# Antibody variants against glycine cleavage system H protein

The starting design is an antibody Fv modelled with loops from both its heavy and light chains resting on glycine cleavage system H protein from Metamycoplasmataceae. All structures and outcomes here are computed predictions, untested by experiment.

Target: MKKFANYLIVEKENNDYIVSMSPELQDDIGSVWYLKLHEEKSDVSAGEVIIDLEASKTIASIKVPLSGKIIEWNKEAVETPKDLSSASRDKNWLVKMTNVDPKEFENLEDY

Starting design: VH: QVQLVQSGAEVKKPGSSVKVSCKASGGTFSDLNIHWVRQAPGQGLEWMGGIYLILEAIDYNQRFKGRVTITADESTSTAYMELSSLRSEDTAVYYCARNTGRGEEISTIAYWGQGTLVTVSS VL: DIVMTQTPLSLSVTPGQPASISCRSSQSLDDEYRKGQLHWYLQKPGQSPQLLIYFVSKRASGVPDRFSGSGSGTDFTLKISRVEAEDVGVYYCMQSFQLPFTFGQGTKLEIK

Predicted structure:
């Protein structure tokens, strides 16, 4: 089940939540050439900026769509930012989260 | 029905500023990307800049070197473009244009306003 | 800036005959993940531009199927299979590959 929030796709896998680029976000920003992960953040509230992107059509700040704990970051994207424009979740994912309230996830718009 | 309605024609003196409004109806304003494009008499189209409301981003064509300011007011569903230090070469029709909205394939310029003639003369 | 060059700049066509407009970009509008960032607009006399074709070949809502687009990389073509009186106006290509967005200089289509 895919959810949509803050221009991002959210998918539940077991007890974890994967946040990835959406086609809508990819279209608006174009090809990403620079990515800054705010890796100092772990426990976050929905709406906090977690990633800054610089791309061919604009600059964007990525706001986390759910409150919880970030347990993984896509560090490979820092080295190859253009891969965030891929349709493949293996390349366009951003963070993995845990400690998310399931009702908060269920309340997100379906994709 | 999607509509962009712009403010009326203006006559300005060199050195002054003009602020053109663009009221959007149909759909959700905060999902829009609003662009400004101008057309001098008998000439082609020139992109001036755009505001990406959901991303909260604003981009300008560097050709205008800080003379353009783009803003939006969500409470009135209206975008604005202000051009300062007007020159006779700025005489043109100014268009606002928008994307088709969230979840649509067209993320850039799809629907256009009626245009606003700005005449700069002494 | 990406320079968009249209040919011809003017076109005079007998009704019912085909028309073809070329648009060439100064650099590719494709990269590994993004393809065909090229769109076509028609500005009829006295009107605002209207979107005809987006992403090279996709027709906008309400655009007749006599309009078709093709191309890739740096070379793109708009074709009208049978020109009608209502097709009179100036045709522009535009690239959305990178900022600033840029338009071709336009192709004026007239009826003979």
């Amino acid at each position: 089940m895919k959810k949509f929030a803050n221009y991002l796709i959210v998918e539940k896998e077991n007890n974890d939540y994967i946040v990835s680029m959406s086609p809508e976000l990819q279209d608006d920003i174009g090809s990403v050439w620079y990515l800054k992960l705010h890796e100092e953040k772990s426990d976050v509230s929905a709406g906090e900026v977690i990633i800054d992107l610089e791309a061919s059509k604009t600059i964007a700040s990525i706001k986390v769509p759910l409150s919880g704990k970030i347990i993984e970051w896509n560090k490979e994207a820092v080295e190859t930012p253009k891969d965030l424009s891929s349709a493949s979740r293996d390349k366009n994912w951003l963070v993995k989260m845990t400690n998310v309230d399931p009702k908060e996830f269920e309340n997100l718009e379906d994709y | 029905q999607v509509q962009l309605v712009q403010s009326g024609a203006e006559v300005k003196k060199p050195g002054s500023s003009v602020k053109v409004s663009c009221k959007a109806s149909g759909g959700t304003f905060s999902d829009l990307n609003i662009h400004w494009v101008r057309q001098a008499p008998g000439q082609g189209l020139e992109w001036m800049g755009g505001i990406y409301l959901i991303l909260e981003a604003i981009d300008y064509n560097q050709r205008f070197k800080g003379r353009v300011t783009i803003t939006a007011d969500e409470s009135t569903s209206t975008a604005y473009m202000e051009l300062s230090s007007l020159r006779s070469e700025d005489t043109a029709v100014y268009y606002c244009a928008r994307n088709t909205g969230r979840g649509e394939e067209i993320s850039t310029i799809a629907y256009w306003g009626q245009g606003t003639l700005v005449t700069v003369s002494s | 800036d990406i320079v968009m060059t249209q040919t011809p700049l003017s076109l005079s066509v007998t009704p019912g005959q085909p028309a073809s407009i070329s648009c060439r970009s100064s650099q590719s509008l494709d990269d590994e993940y993004r393809k065909g960032q090229l769109h076509w607009y028609l500005q009829k006399p006295g009107q605002s531009p209207q979107l005809l074709i987006y992403f090279v070949s996709k027709r906008a809502s309400g655009v007749p199927d006599r309009f078709s687009g093709s191309g890739s990389g740096t070379d793109f073509t708009l074709k009208i299979s049978r020109v009608e009186a209502e097709d009179v106006g100036v045709y522009y290509c535009m690239q959305s590959f990178q900022l600033p967005f840029t338009f071709g200089q336009g192709t004026k289509l007239e009826i003979k």

Numbering is sequential along each chain. Binder residues are labelled heavy or light; all others belong to the target.

In CDR-H2, heavy Ile54 and heavy Leu55 lie against target Tyr7, the leucine also reaching Leu25 and Ala60. Heavy Asn33 hydrogen-bonds to Asp28, and heavy Arg102 pairs with Glu109. Light Tyr33 rests on the patch around Lys82 and Asp83, while light Arg34 and CDR-L3 meet the loop carrying Ser56 and Lys57.

## Variant 1

Problem: True or false: compared with the starting design, heavy Ile54 to His changes binding very little.

Solution: False; predicted binding improves. Histidine keeps isoleucine's packing against target Tyr7 and adds a hydrogen bond to Asp28. A ring with a hydrogen-bond donor plausibly suits this spot between an aromatic and an acidic residue. Heavy Asp31 also gains a bond to Tyr7. This variant becomes the running best.

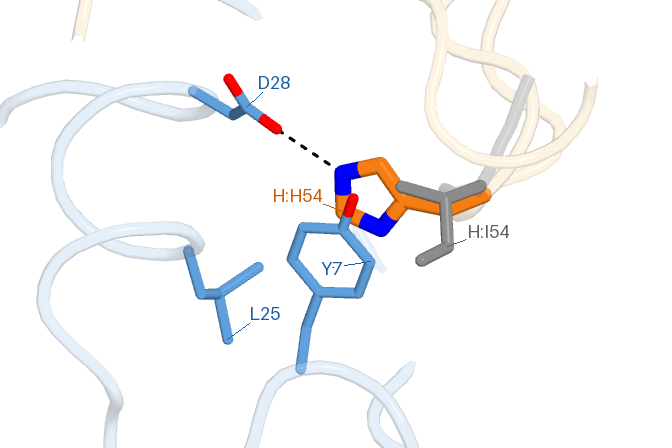
Heavy Ile54 to His, with the old side chain gray, the new one orange, and target Tyr7, Leu25 and Asp28 blue. These views use one predicted model apiece and draw its polar contacts as dashes; the text follows the consensus of the predictions, so the two can differ.

## Variant 2

Problem: Suppose light Gln98 to Tyr were introduced. What would happen to binding?

Solution: Little change is predicted. Glutamine only grazes target Ser56, whereas tyrosine lies against it, but covering a small polar residue apparently adds little. The running best stays.

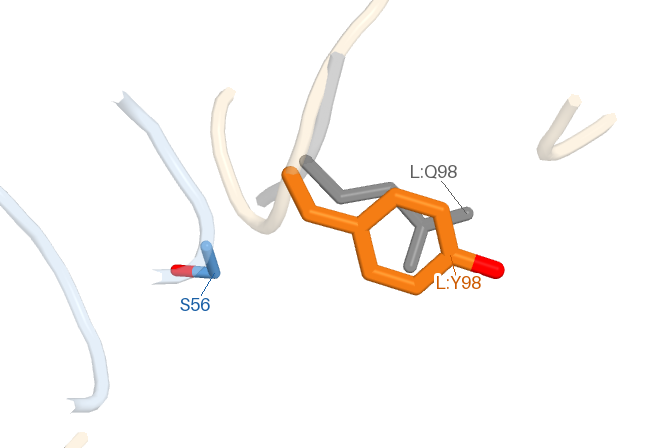
Light Gln98 to Tyr beside target Ser56.

## Variant 3

Problem: Could you estimate whether heavy Ile106 to Tyr, light Asp31 to Leu and light Arg34 to Leu together strengthen, weaken or preserve binding?

Solution: They weaken it, by this prediction. Heavy Tyr106 turns a glancing contact into packing against target Tyr7, Glu24, Asp27 and Asp28, with a hydrogen bond to Asp28. However, leucine side chains cannot hydrogen-bond, so light position 31 loses its bond to Ser31 and light position 34 its bond to Ser56. Those losses may outweigh the gain. None of the substitutions is kept.

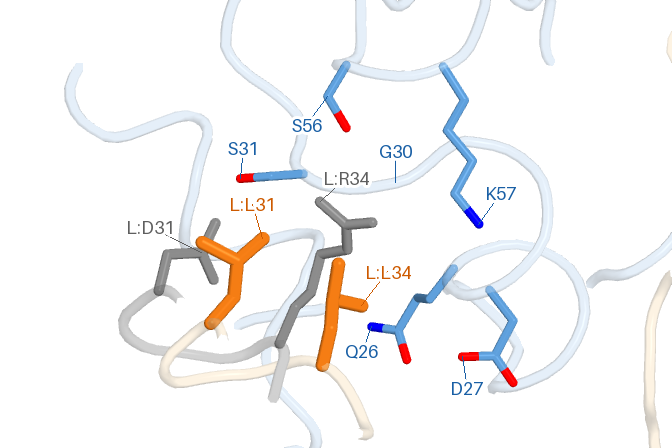
Light Arg34 to Leu and light Asp31 to Leu near target Gly30, Ser31 and Ser56.

## Variant 4

Problem: Describe how the heavy Leu55 to Val variant binds compared with the running best.

Solution: It is predicted to bind far more weakly. Valine still touches target Ala60 and even gains a backbone hydrogen bond with Ser61, so the contacts do not readily explain the drop. Its shorter, beta-branched side chain may fit less well. Leucine stays.

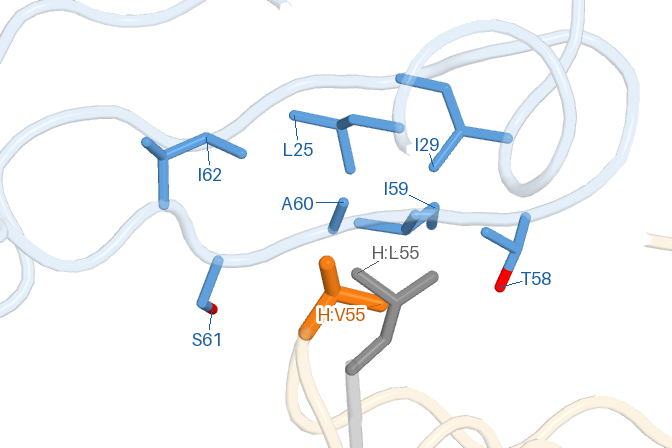
Heavy Leu55 to Val near target Leu25, Ala60 and Ser61.

## Variant 5

Problem: True or false: heavy Leu55 to Phe with light Glu32 to Leu changes binding very little.

Solution: False; predicted binding deteriorates sharply. The variant cannot be placed reliably on the target, so its contacts are unknown. Phenylalanine may crowd the site by target Ala60, and leucine cannot reproduce glutamate's salt bridge to Lys82, but neither effect is isolated. The running best stands.

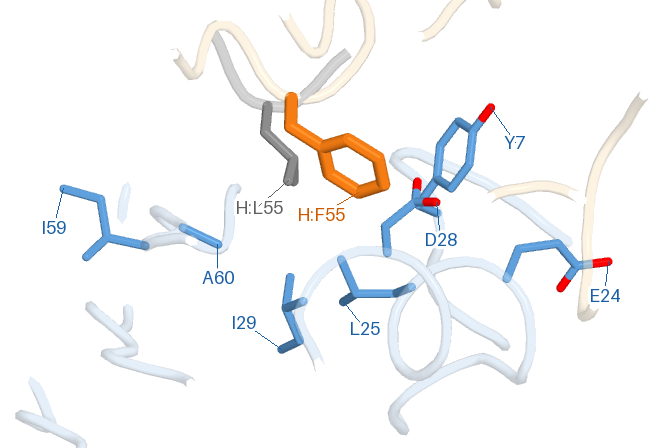
Heavy Leu55 to Phe, overlaid on the earlier design's pose, near target Tyr7, Leu25 and Ala60.

## Variant 6

Problem: Suppose heavy Tyr52 to Ile, heavy His54 to Phe and light Ser96 to Asp were introduced. What would happen to binding?

Solution: It is expected to improve. Heavy Ile52 preserves the packing against target Asp28 and Thr58. Heavy Phe54 gives up the bond to Asp28 but spreads across Phe4, Asn6 and Tyr7, while heavy Leu55 shifts from Ala60 to Tyr7 and Leu25. Light Asp96, like serine, only brushes Lys57, though it brings a complementary charge. Either packing or charge could contribute. All three substitutions enter the running best.

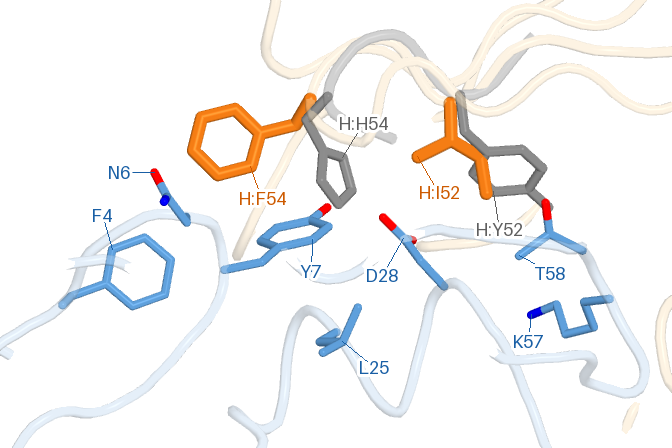
Heavy His54 to Phe and heavy Tyr52 to Ile near target Phe4, Tyr7, Asp28 and Thr58.

## Variant 7

Problem: What is your best estimate: do heavy Phe54 to Tyr and heavy Thr100 to Ala strengthen, weaken or preserve binding?

Solution: They strengthen it, as modelled. Heavy Tyr54 leaves target Phe4 and Asn6, packs against Tyr7, Leu25 and Asp28, and restores the hydrogen bond to Asp28. Heavy Asp31 regains its bond to Tyr7. Combining a large ring with a donor is a plausible explanation, although heavy position 100, which has no lasting target contact before or after, could act indirectly. Both substitutions are carried forward.

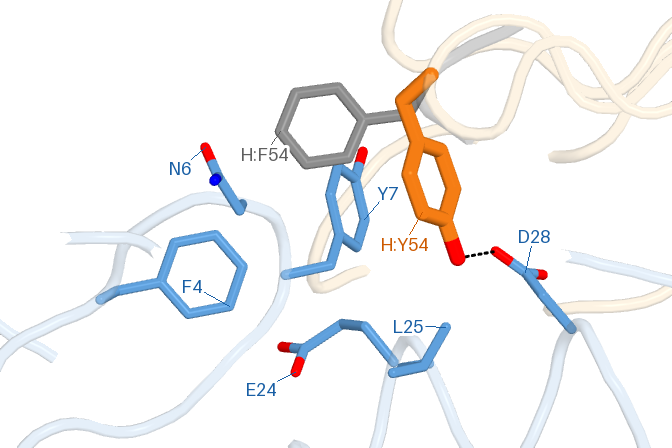
Heavy Phe54 to Tyr near target Tyr7, Leu25 and Asp28.

## Variant 8

Problem: Describe how the variant with heavy Tyr54 to Leu, heavy Gly103 to Ile and light Tyr33 to Ser binds compared with the running best.

Solution: Its predicted binding is weaker. Heavy Leu54 retains target Tyr7 but loses Leu25 and Asp28. Light Ser33 still touches Ser85 and gains a bond to Ser31, yet gives up Lys82, Asp83 and Ser86. Heavy Ile103 finds no stable partner where glycine skimmed Glu24. Removing the two rings probably accounts for the decline, and the variant is set aside.

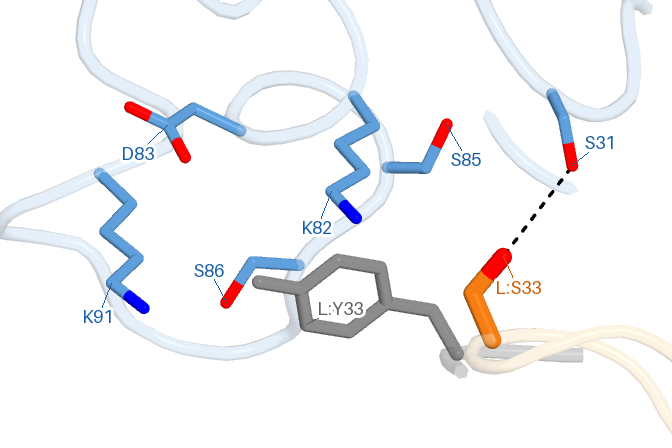
Light Tyr33 to Ser near target Ser31, Lys82, Asp83 and Ser85.

## Variant 9

Problem: True or false: combining heavy Leu55 to Tyr, light Leu99 to Met and light Phe101 to Trp changes binding very little.

Solution: False; computed binding deteriorates greatly. Heavy Tyr55 adds contacts with target Asn6 and Tyr7, but neighbouring heavy Tyr54 loses Leu25 and Asp28, suggesting that the extra bulk displaces it. Both new light residues still lie against Lys57, although light Met99 loses the backbone bond to Ser56. Nothing is carried forward.

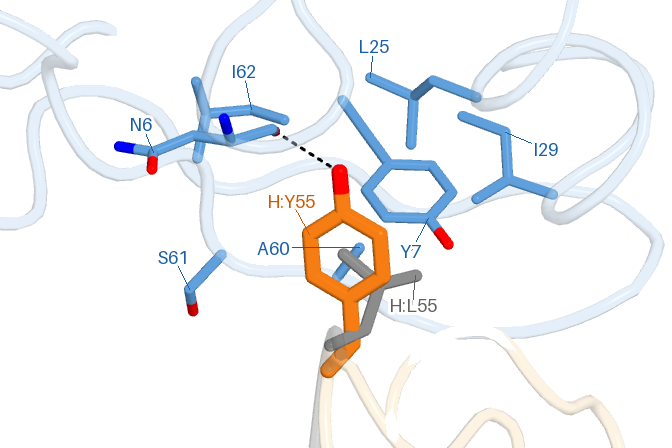
Heavy Leu55 to Tyr near target Asn6, Tyr7, Leu25 and Ala60.

## Variant 10

Problem: Suppose light Glu32 to Asp were introduced. What would happen to binding?

Solution: Hardly any change is expected. The shorter acid keeps the salt bridge to target Lys82 and no longer sits close to the like-charged Asp83. Either length seems to serve, and the running best keeps glutamate.

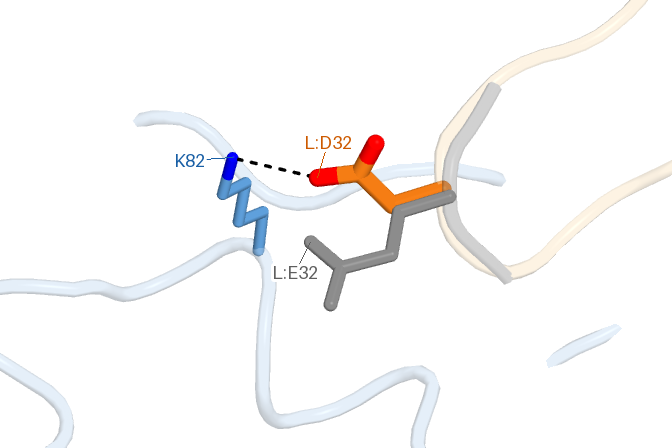
Light Glu32 to Asp beside target Lys82.

## Variant 11

Problem: Could you estimate whether heavy Tyr54 to Phe, heavy Ala57 to Ser and light Tyr33 to Val strengthen, weaken or preserve binding?

Solution: They weaken it greatly, by this prediction. Heavy Phe54 loses target Leu25 and Asp28, and light Val33 holds only Ser85 of the patch that tyrosine covers. Heavy Ser57 hydrogen-bonds to Thr58 and the Ile59 backbone, which alanine scarcely reaches, but this apparently cannot compensate. The running best is unchanged.

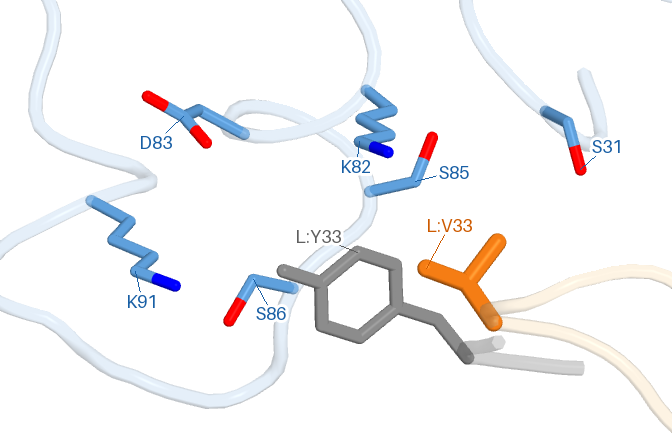
Light Tyr33 to Val near target Lys82, Asp83, Ser85 and Ser86.

## Variant 12

Problem: Describe how the light Gln37 to Asp variant binds compared with the running best.

Solution: It is predicted to bind about equally well. Both side chains sit at the edge of contact with target Lys57, so the added charge finds no firm partner. Light Asp96 also loses the salt bridge it makes to Lys57 in the running best, at no evident cost. Glutamine stays.

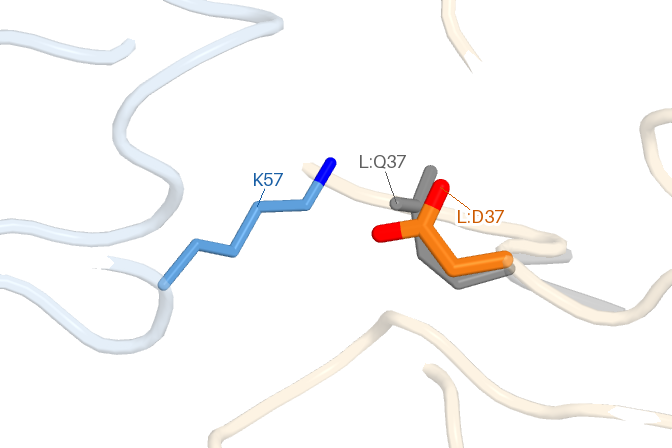
Light Gln37 to Asp beside target Lys57.

## Variant 13

Problem: True or false: heavy Tyr54 to Phe with light Arg34 to Gly changes binding very little.

Solution: False; modelled binding falls steeply. Without the hydroxyl, heavy Phe54 lies against target Asn6 and Tyr7, away from Leu25 and Asp28. Light Gly34 loses arginine's packing against Gly30 and its bond to Ser56, and may loosen the loop. Their shares of the loss cannot be separated, and neither is kept.

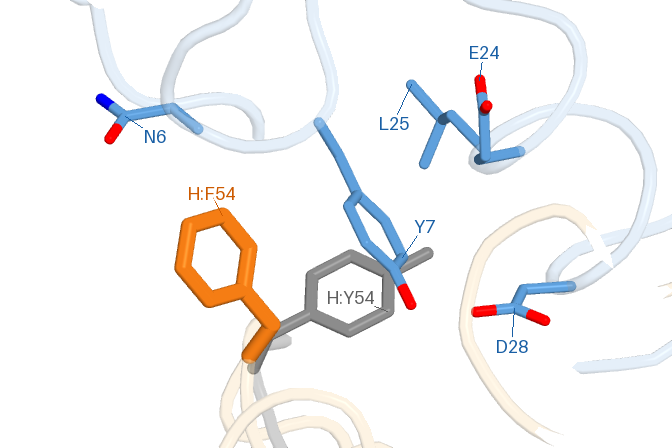
Heavy Tyr54 to Phe near target Asn6, Tyr7, Leu25 and Asp28.

## Variant 14

Problem: Suppose heavy Tyr54 to His and light Leu99 to Ala were introduced. What would happen to binding?

Solution: The prediction is little change. Histidine loses target Leu25 but preserves the Tyr7 packing and Asp28 hydrogen bond. Light Ala99 still touches Lys57 and keeps the backbone bond to Ser56, which needs no large side chain. These retained contacts probably explain the tolerance. The running best stays.

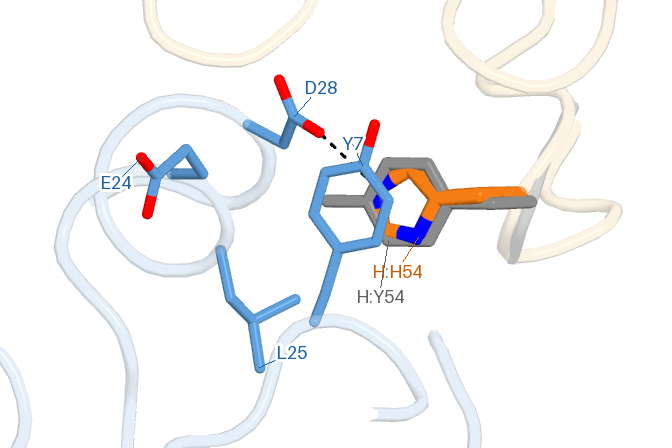
Heavy Tyr54 to His near target Tyr7, Leu25 and Asp28.

## The overall best design

Variant 7 ranks best, with predicted binding far better than the start and a confidently modelled interface. It carries heavy Tyr52 to Ile, heavy Ile54 to Tyr, heavy Thr100 to Ala and light Ser96 to Asp.

Final design: VH: QVQLVQSGAEVKKPGSSVKVSCKASGGTFSDLNIHWVRQAPGQGLEWMGGIILYLEAIDYNQRFKGRVTITADESTSTAYMELSSLRSEDTAVYYCARNAGRGEEISTIAYWGQGTLVTVSS VL: DIVMTQTPLSLSVTPGQPASISCRSSQSLDDEYRKGQLHWYLQKPGQSPQLLIYFVSKRASGVPDRFSGSGSGTDFTLKISRVEAEDVGVYYCMQDFQLPFTFGQGTKLEIK

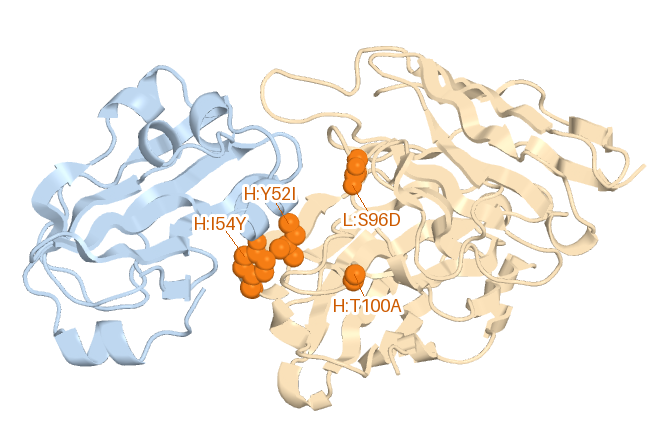
The final complex, with the target pale blue, the binder pale orange and side chains that differ from the start as orange spheres.

## What this target wants

At heavy position 54, the predictions favor a ring that packs against target Tyr7 and donates a hydrogen bond to Asp28: tyrosine, with histidine a plausible alternative. At heavy position 55 they favor leucine against Leu25 and Ala60. Valine alone fares far worse there, as do both combinations containing an aromatic replacement.

On the light chain, they favor light Tyr33 across the Asp83 patch, light Arg34 bonding to Ser56, and either acid at light position 32 facing Lys82. Light position 99 appears to contribute mainly through its backbone bond to Ser56.

The predictions argue against small or aliphatic replacements for light Tyr33 and light Arg34, although that evidence comes from combined substitutions. Extra bulk at light position 98 or another acid near Lys57 offers little expected benefit.